Target, a YkgJ family cysteine cluster protein from Clostridia: MAIIEVRPWRVNGKVGYDLVVTSPLATIGDYVRAMGRIENLDIYRSYRSGRGDCRGCPHCCGGRLPLTLRDALGLRDGLQILTGKQLKLRDFITEYCTVQTMGPTLDITLRTDGEGYCIFLSPADHLCRLYPYRPLICRTFYCCPATRRALKLRSAVVNAGEDELVYFWQTGKLPVPRTYLKSLCSPALWQALRGR

Starting nanobody, numbered sequentially along the chain: QVQLVESGGGVVQAGGSLRLSCAASGSIRAIIVMAWYRQAPGNVRRLVAAINPYLDKTNYEDSVRGRFTISRDNAENTVSLQMNSLKPEDTAIYYCNVDYVSEDSLKFSNSWGQGTQVTVSS

Here is the predicted structure of the unmutated complex.
């Protein structure tokens, strides 16, 4: 039995996916691994080419793409491999992200080009230049329907991880990492995820 | 500044072959993708073939699969397109496109060549 079950589910007349958390000790890492299994589900996809993954489909490679701290570190590492040069996390944010005031806090998102596409989308072949290092928001779907509880969990994980990145940006310090999904959820959301 | 020089275009009879070449020069830290596009009169520019060694990926337009072969030479800054079994429908201006990281800024950039004409006569 998986710690987090990902399963096909009918959503607004189309087959999308749902999540159930089967362990009270489920971690953010367990969530990330579970979301990787969506590509194996027989569910509706609004892809240009009908593929099961994002390679060659630029449809979601633009707009607001918020980063978690883990995402920013992963993308920075991928750039270091690609370029052969060391890159500090602060320099990664300065060069590849947009930092905007959003009410009482900051929003840190991937920078876009003049046509509104993510700077990591290659115009030459329409592939993400850093595909193995794609951030969580890019790996958790935009082409697949999902249940309300699945979408709320995604928002909770992404928002918490972005708060950690904002903390780093504002203070220069890496926060103590969060581990458990329960700590990110309201009591109502957690109860809903645990198998209503 | 990066410059792209295409060569190898020309006129050929149907069933013949041509080899296009594109050399990239300038301040390049890393080449990410090298690609060939083509544009026939009255049509939009479309991808023909691309080679991306970092993703271990070659990609071909369906109509050229099995007939065209994209390759990089030993210099890694030159891409070639071997075009076999040419058809009149392949007549177009062929453009080299290079996606790269510039030496100066470590930012991604993309450059086009000037184009080379390929004409396939019946």
């Amino acid at each position: 039995m998986a710690i987090i079950e990902v399963r096909p589910w009918r959503v607004n007349g189309k087959v999308g996916y749902d999540l159930v958390v089967t362990s009270p000790l489920a971690t953010i890492g367990d969530y990330v691994r579970a979301m990787g299994r969506i590509e194996n589900l027989d569910i509706y996809r609004s892809y240009r080419s009908g593929r099961g993954d994002c390679r060659g489909c630029p449809h979601c490679c633009g707009g607001r793409l918020p980063l978690t701290l883990r995402d920013a570190l992963g993308l920075r590492d991928g750039l270091q491999i690609l370029t052969g040069k060391q890159l500090k996390l602060r320099d990664f944010i300065t060069e590849y992200c947009t930092v905007q005031t959003m009410g009482p806090t900051l929003d840190i998102t991937l920078r876009t080009d003049g046509e509104g596409y993510c700077i990591f989308l290659s115009p030459a072949d329409h592939l993400c230049r850093l595909y193995p290092y794609r951030p969580l928001i890019c790996r958790t779907f935009y082409c697949c329907p999902a249940t309300r509880r699945a979408l709320k969990l995604r928002s909770a994980v992404v928002n918490a991880g972005e708060d950690e990145l904002v903390y780093f940006w504002q203070t220069g310090k890496l926060p103590v990492p969060r581990t458990y999904l329960k700590s990110l959820c309201s009591p109502a959301l957690w109860q809903a995820l645990r198998g209503r | 500044q990066v410059q792209l020089v295409e060569s190898g275009g020309g006129v050929v009879q149907a069933g013949g072959s041509l080899r296009l070449s594109c050399a990239a020069s300038g301040s390049i830290r890393a080449i990410i993708v090298m690609a060939w596009y083509r544009q026939a009169p009255g049509n939009v520019r479309r991808l023909v073939a691309a080679i991306n060694p970092y993703l271990d990926k070659t990609n071909y337009e369906d109509s050229v699969r099995g007939r065209f072969t994209i390759s990089r030479d030993n210099a890694e800054n030159t891409v070639s397109l071997q075009m076999n079994s040419l058809k009149p429908e392949d007549t177009a201006i062929y453009y080299c496109n290079v996606d790269y990281v510039s030496e100066d800024s470590l930012k991604f950039s993309n450059s086009w060549g000037q184009g080379t004409q390929v004409t396939v006569s019946s």

All structures and binding effects here are computed predictions, not experimental findings.

## Variant 1: A30Q

In which direction does A30Q, in CDR1, push binding?

Prediction: Downward. Alanine and glutamine both only graze the target's Leu82, so the contacts do not explain the drop. The starting design remains the parent.

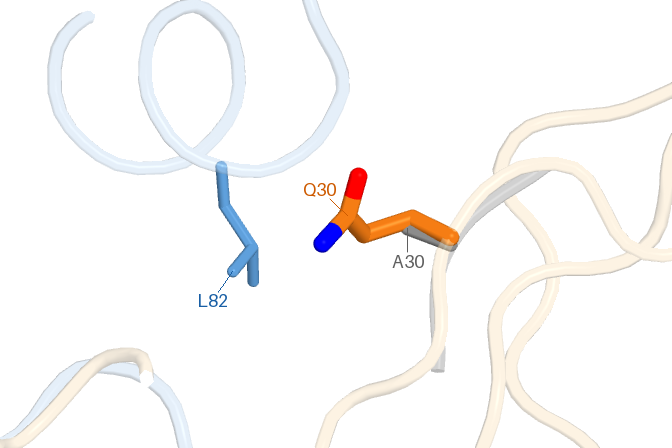
A30Q near Leu82, with the old side chain gray, the new one orange and the target blue. Dashes in these pictures mark polar contacts in a single prediction; the text follows the consensus of the predictions, so the two can differ.

## Variant 2: A50V

Good or bad for binding: A50V, in CDR2?

Prediction: Very bad. Ala50 just brushes the target's Asp125, and valine yields no reliable complex. There may be too little room for a branched side chain. Alanine stays.

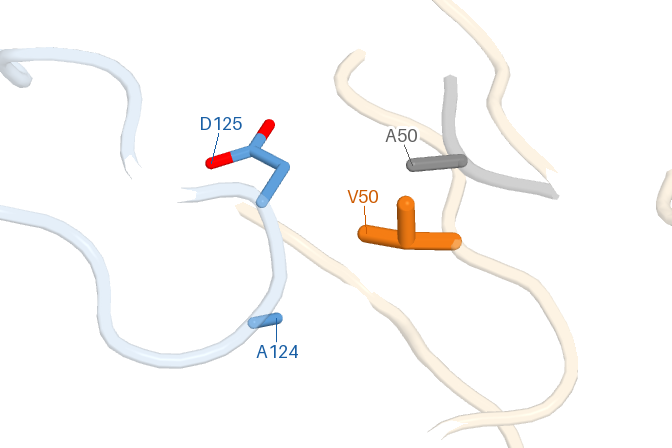
A50V with the target's Ala124 and Asp125.

## Variant 3: V33E

What happens to binding with V33E, in CDR1?

Prediction: It likely falls sharply, and no dependable binding arrangement emerges. Val33 rests against the target's Ala124 and Asp125, so glutamate probably brings one negative charge too near another. Valine stays.

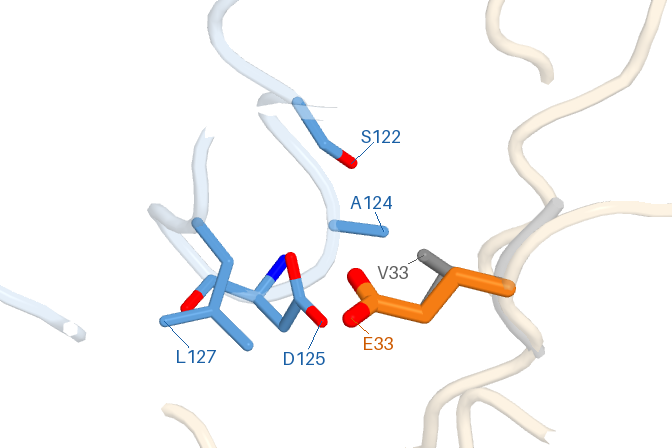
V33E laid onto the parent's pose, with the target's Ser122, Ala124, Asp125 and Leu127.

## Variant 4: R29Q and D99E

Do R29Q in CDR1 and D99E in CDR3 together impair binding?

Prediction: Yes, severely, leaving the complex uncertain. Arg29 lies against the target's Thr83 and the like-charged Lys85. Asp99 hydrogen-bonds to the target's Ser122 and forms a salt bridge with Arg129. Glutamine removes a charge and glutamate lengthens the acid, but their effects cannot be separated. Neither swap is kept.

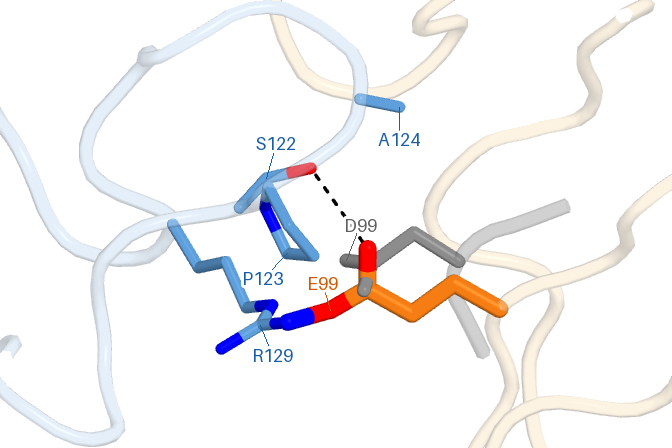
D99E with the target's Ser122, Pro123, Ala124 and Arg129.

## Variant 5: Y54W

Which way does Y54W, in CDR2, push binding?

Prediction: Upward. Tyrosine leans on the target's Leu82. Tryptophan also reaches Ile81 and hydrogen-bonds to the backbone of Arg129, although the binder's Asn97 loses its packing against the target's Ala124. The larger ring probably covers the helix's hydrophobic surface better while its NH adds an anchor. This variant becomes the parent.

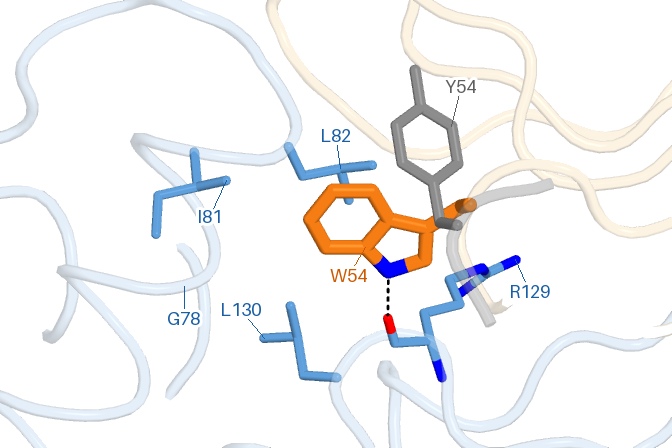
Y54W with the target's Ile81, Leu82 and Arg129.

## Variant 6: A35M

Good or bad for binding: A35M, in CDR1?

Prediction: Very bad. Ala35 lightly touches the target's Ala124, and with methionine the binder has no convincing placement. The long side chain may crowd that target loop. Alanine stays.

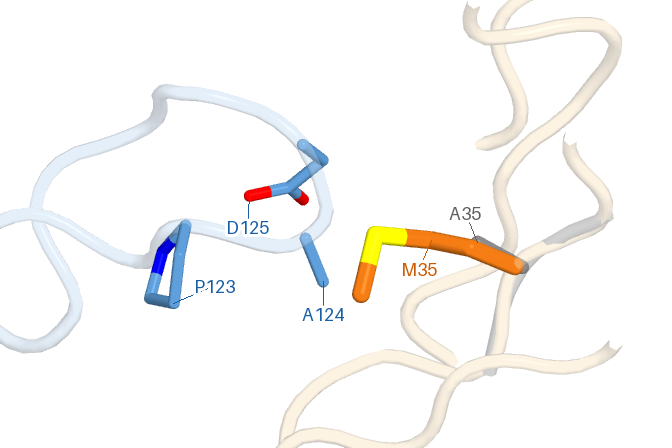
A35M laid onto the parent's pose, with the target's Pro123, Ala124 and Asp125.

## Variant 7: F108Y

What happens to binding with F108Y, in CDR3?

Prediction: It likely drops steeply, with no trustworthy complex. Phe108 nestles among the target's Leu79, Leu82, Tyr96, Phe120 and Arg129. This largely hydrophobic pocket may offer neither room nor a partner for a hydroxyl. The parent is unchanged.

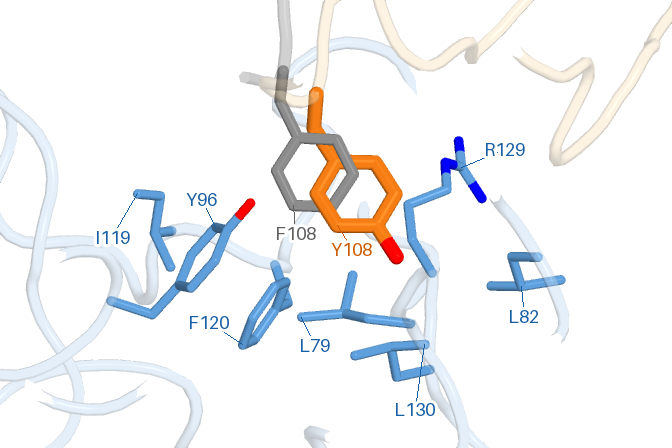
F108Y with the target's Leu79, Leu82, Tyr96, Phe120 and Arg129.

## Variant 8: F108G

Does F108G impair binding?

Prediction: Yes, severely, and the binder's placement is again uncertain. Glycine removes the ring that fills the pocket. Taken with the tyrosine result, this suggests a site needing nonpolar bulk of closely matched size. Phenylalanine stays.

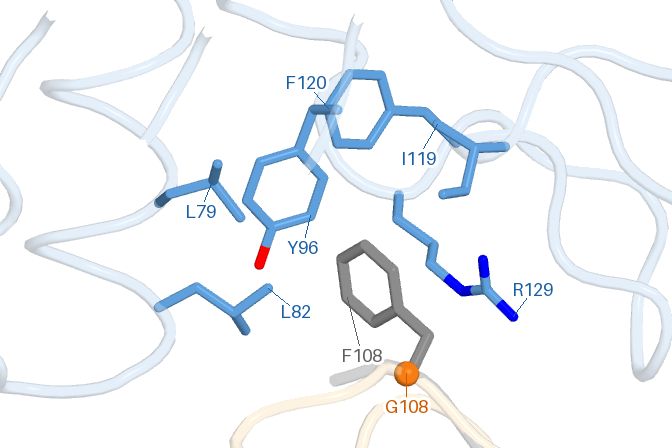
F108G laid onto the parent's pose, with the target's Leu79, Leu82, Tyr96, Phe120 and Arg129.

## Variant 9: I32E

In which direction does I32E, in CDR1, push binding?

Prediction: Far downward, with no reliable fit. Ile32 sits against the target's Leu82 and Arg129. An acid might seem to suit the arginine, but losing hydrophobic contact and burying a charge probably cost more. Isoleucine stays.

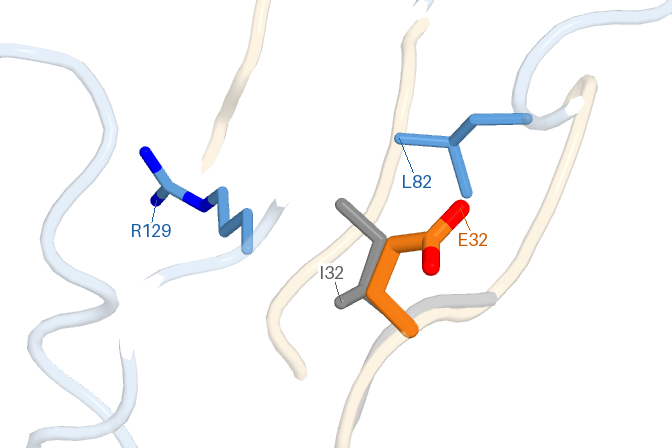
I32E laid onto the parent's pose, with the target's Leu82 and Arg129.

## Variant 10: K57Y and D99E

Good or bad for binding: K57Y, in CDR2, together with D99E?

Prediction: Bad. Tyrosine keeps Lys57's contact with the target's Leu127 and removes a like charge near Arg55. Glu99 retains the bonds to the target's Ser122 and Arg129 and presses against that arginine.

However, the binder's Val33 loses contact with Ala124 and Asp125, and its framework Tyr37 loses a hydrogen bond to the Pro123 backbone. The longer acid may displace this target loop, but neither swap is tested alone. Both are dropped.

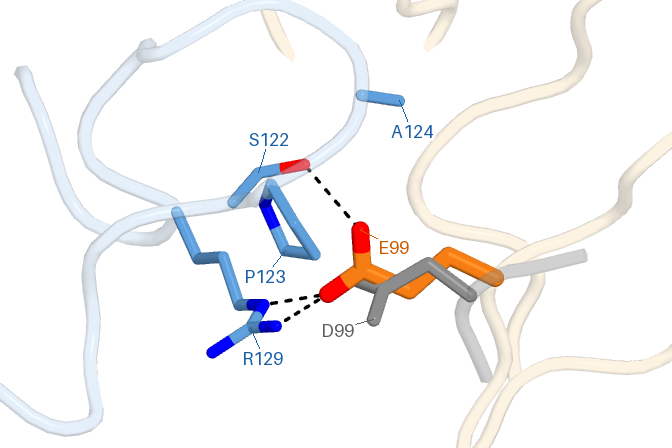
D99E with the target's Ser122, Pro123, Ala124 and Arg129.

## Variant 11: D99L

What happens to binding with D99L?

Prediction: It likely falls sharply, and no credible complex emerges. Leucine is close to aspartate in shape but cannot bond to the target's Ser122 or pair with Arg129, which suggests that these polar interactions matter. Aspartate stays.

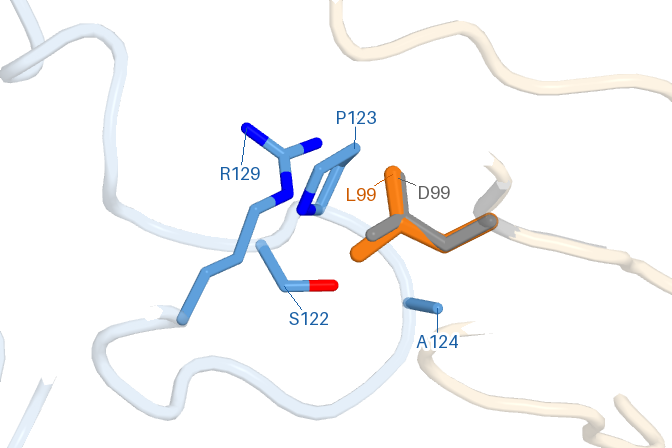
D99L laid onto the parent's pose, with the target's Ser122, Pro123, Ala124 and Arg129.

## Variant 12: A30R

Does A30R impair binding?

Prediction: No, it improves binding. Where alanine grazes the target's Leu82, arginine grazes Ile81 as well, and the binder's Arg29 no longer sits near the like-charged Lys85. Reduced repulsion may help, though such faint contacts leave the cause unclear. This variant becomes the parent.

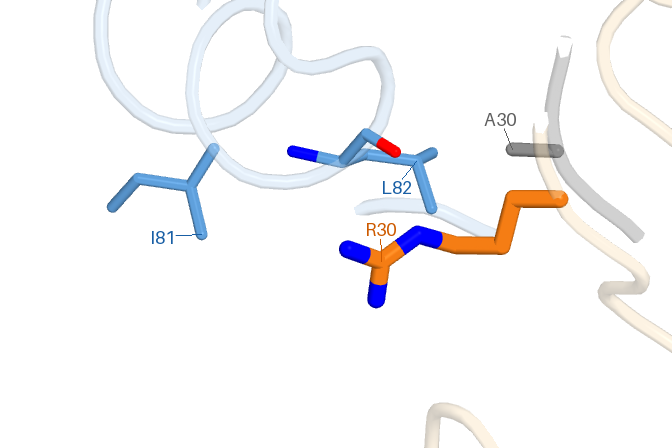
A30R with the target's Ile81 and Leu82.

## Variant 13: W54L

Which way does W54L push binding?

Prediction: Far downward. Leucine only skims the target's Leu82 and Arg129, giving up tryptophan's Ile81 contact and backbone hydrogen bond. The binder's Lys57 also slips off the target's Leu127. Hydrophobicity alone seems insufficient without the ring's reach and hydrogen-bond donor. Tryptophan stays.

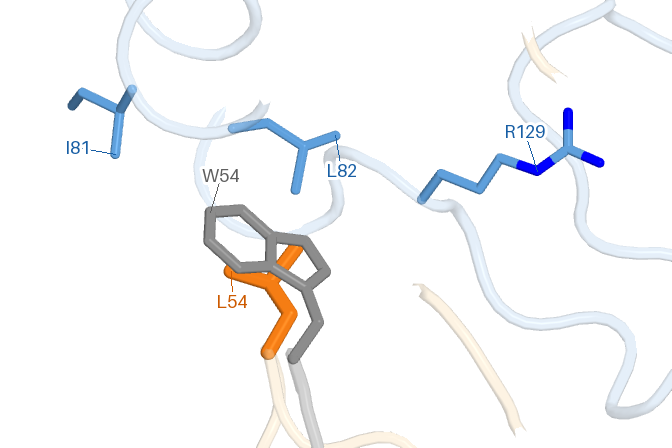
W54L with the target's Ile81, Leu82 and Arg129.

## Variant 14: D56N and S109A

Good or bad for binding: D56N in CDR2 together with S109A in CDR3?

Prediction: Good. Neither position touches the target consistently, before or after, but the binder's Phe108 gains contact with the target's Thr83. The effect may be indirect, through loop shape or charge, and cannot be assigned to either swap. Both are carried into the new parent.

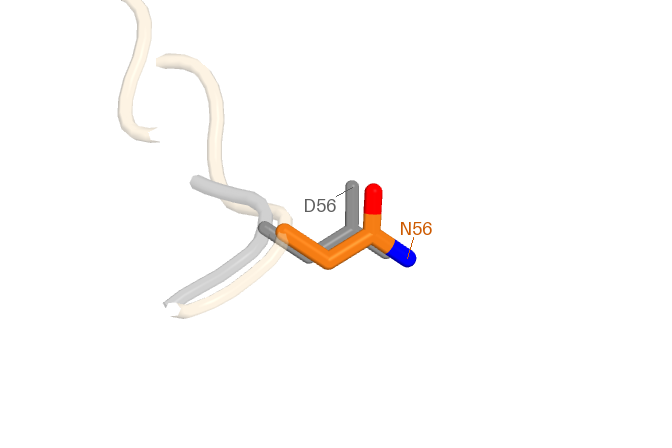
D56N, with no target residue close enough to be drawn.

## Variant 15: R30W

What happens to binding with R30W?

Prediction: It likely goes down. In this parent, Arg30 lies against the target's Leu82 and hydrogen-bonds to the backbone of Ile81 and Leu82. Tryptophan keeps only the Leu82 interactions.

The binder's Asn97 regains its packing against Ala124, but Ile32 loses the target's Leu82, Trp54 loses Ile81, and Leu55 loses Pro132. Arginine's long reach and multiple donors may suit this helix backbone better than a rigid ring or the shorter glutamine. Arginine stays.

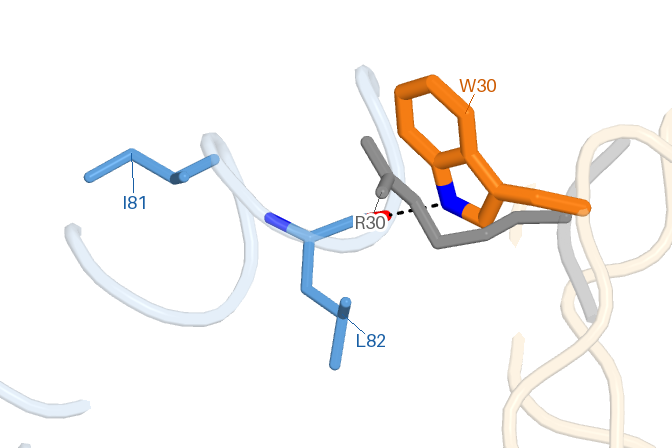
R30W with the target's Ile81 and Leu82.

## Variant 16: N97T

Does N97T, in CDR3, impair binding?

Prediction: No; binding is left about the same. Both small polar residues merely brush the target's Ala124, which may explain the tolerance. The binder's Arg65 also comes near the target's like-charged Arg51. The parent is retained.

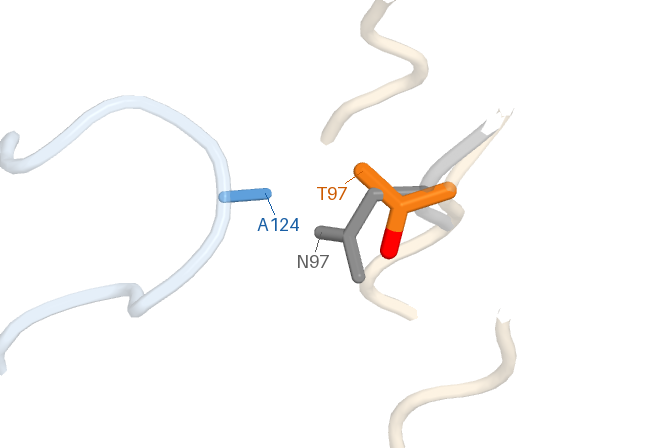
N97T with the target's Ala124.

## The resulting design

Variant 14 is the best overall, carrying A30R, Y54W, D56N and S109A. Its interface is modelled with confidence, and it is predicted to bind far better than the start.

Final sequence: QVQLVESGGGVVQAGGSLRLSCAASGSIRRIIVMAWYRQAPGNVRRLVAAINPWLNKTNYEDSVRGRFTISRDNAENTVSLQMNSLKPEDTAIYYCNVDYVSEDSLKFANSWGQGTQVTVSS

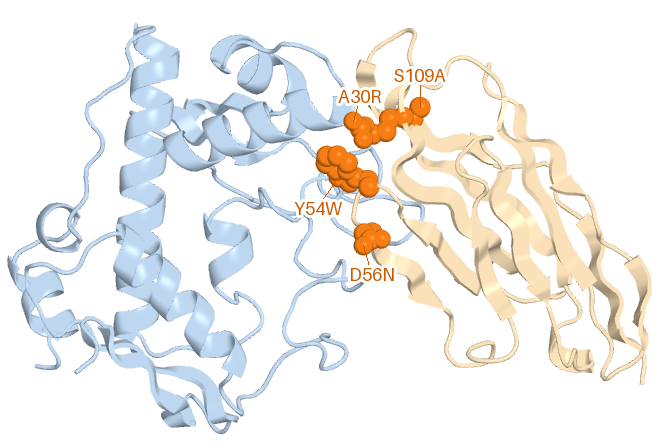
The final complex, target pale blue and binder pale orange, with side chains that differ from the start as orange spheres.

## What the target wants

Around the target's helical Leu79, Ile81, Leu82 and Thr83, the predictions favor well-fitted hydrophobic side chains and donors for backbone hydrogen bonds. On the binder, that means phenylalanine at 108, isoleucine at 32, tryptophan at 54 and arginine at 30.

Along the target's loop from Ser122 to Arg129, they favor the binder's short, acidic Asp99, nonpolar Val33, and small alanines at 35 and 50. The binder's Tyr37 and Asn52 add hydrogen bonds here, though neither is varied. Asn56 and Ala109 are favored as a pair, and position 97 tolerates threonine.

The predictions argue against acids at binder positions 32 and 33, added bulk at 35 and 50, leucine at 54 or 99, glutamine or tryptophan at 30, and either adding a hydroxyl to Phe108 or removing its ring.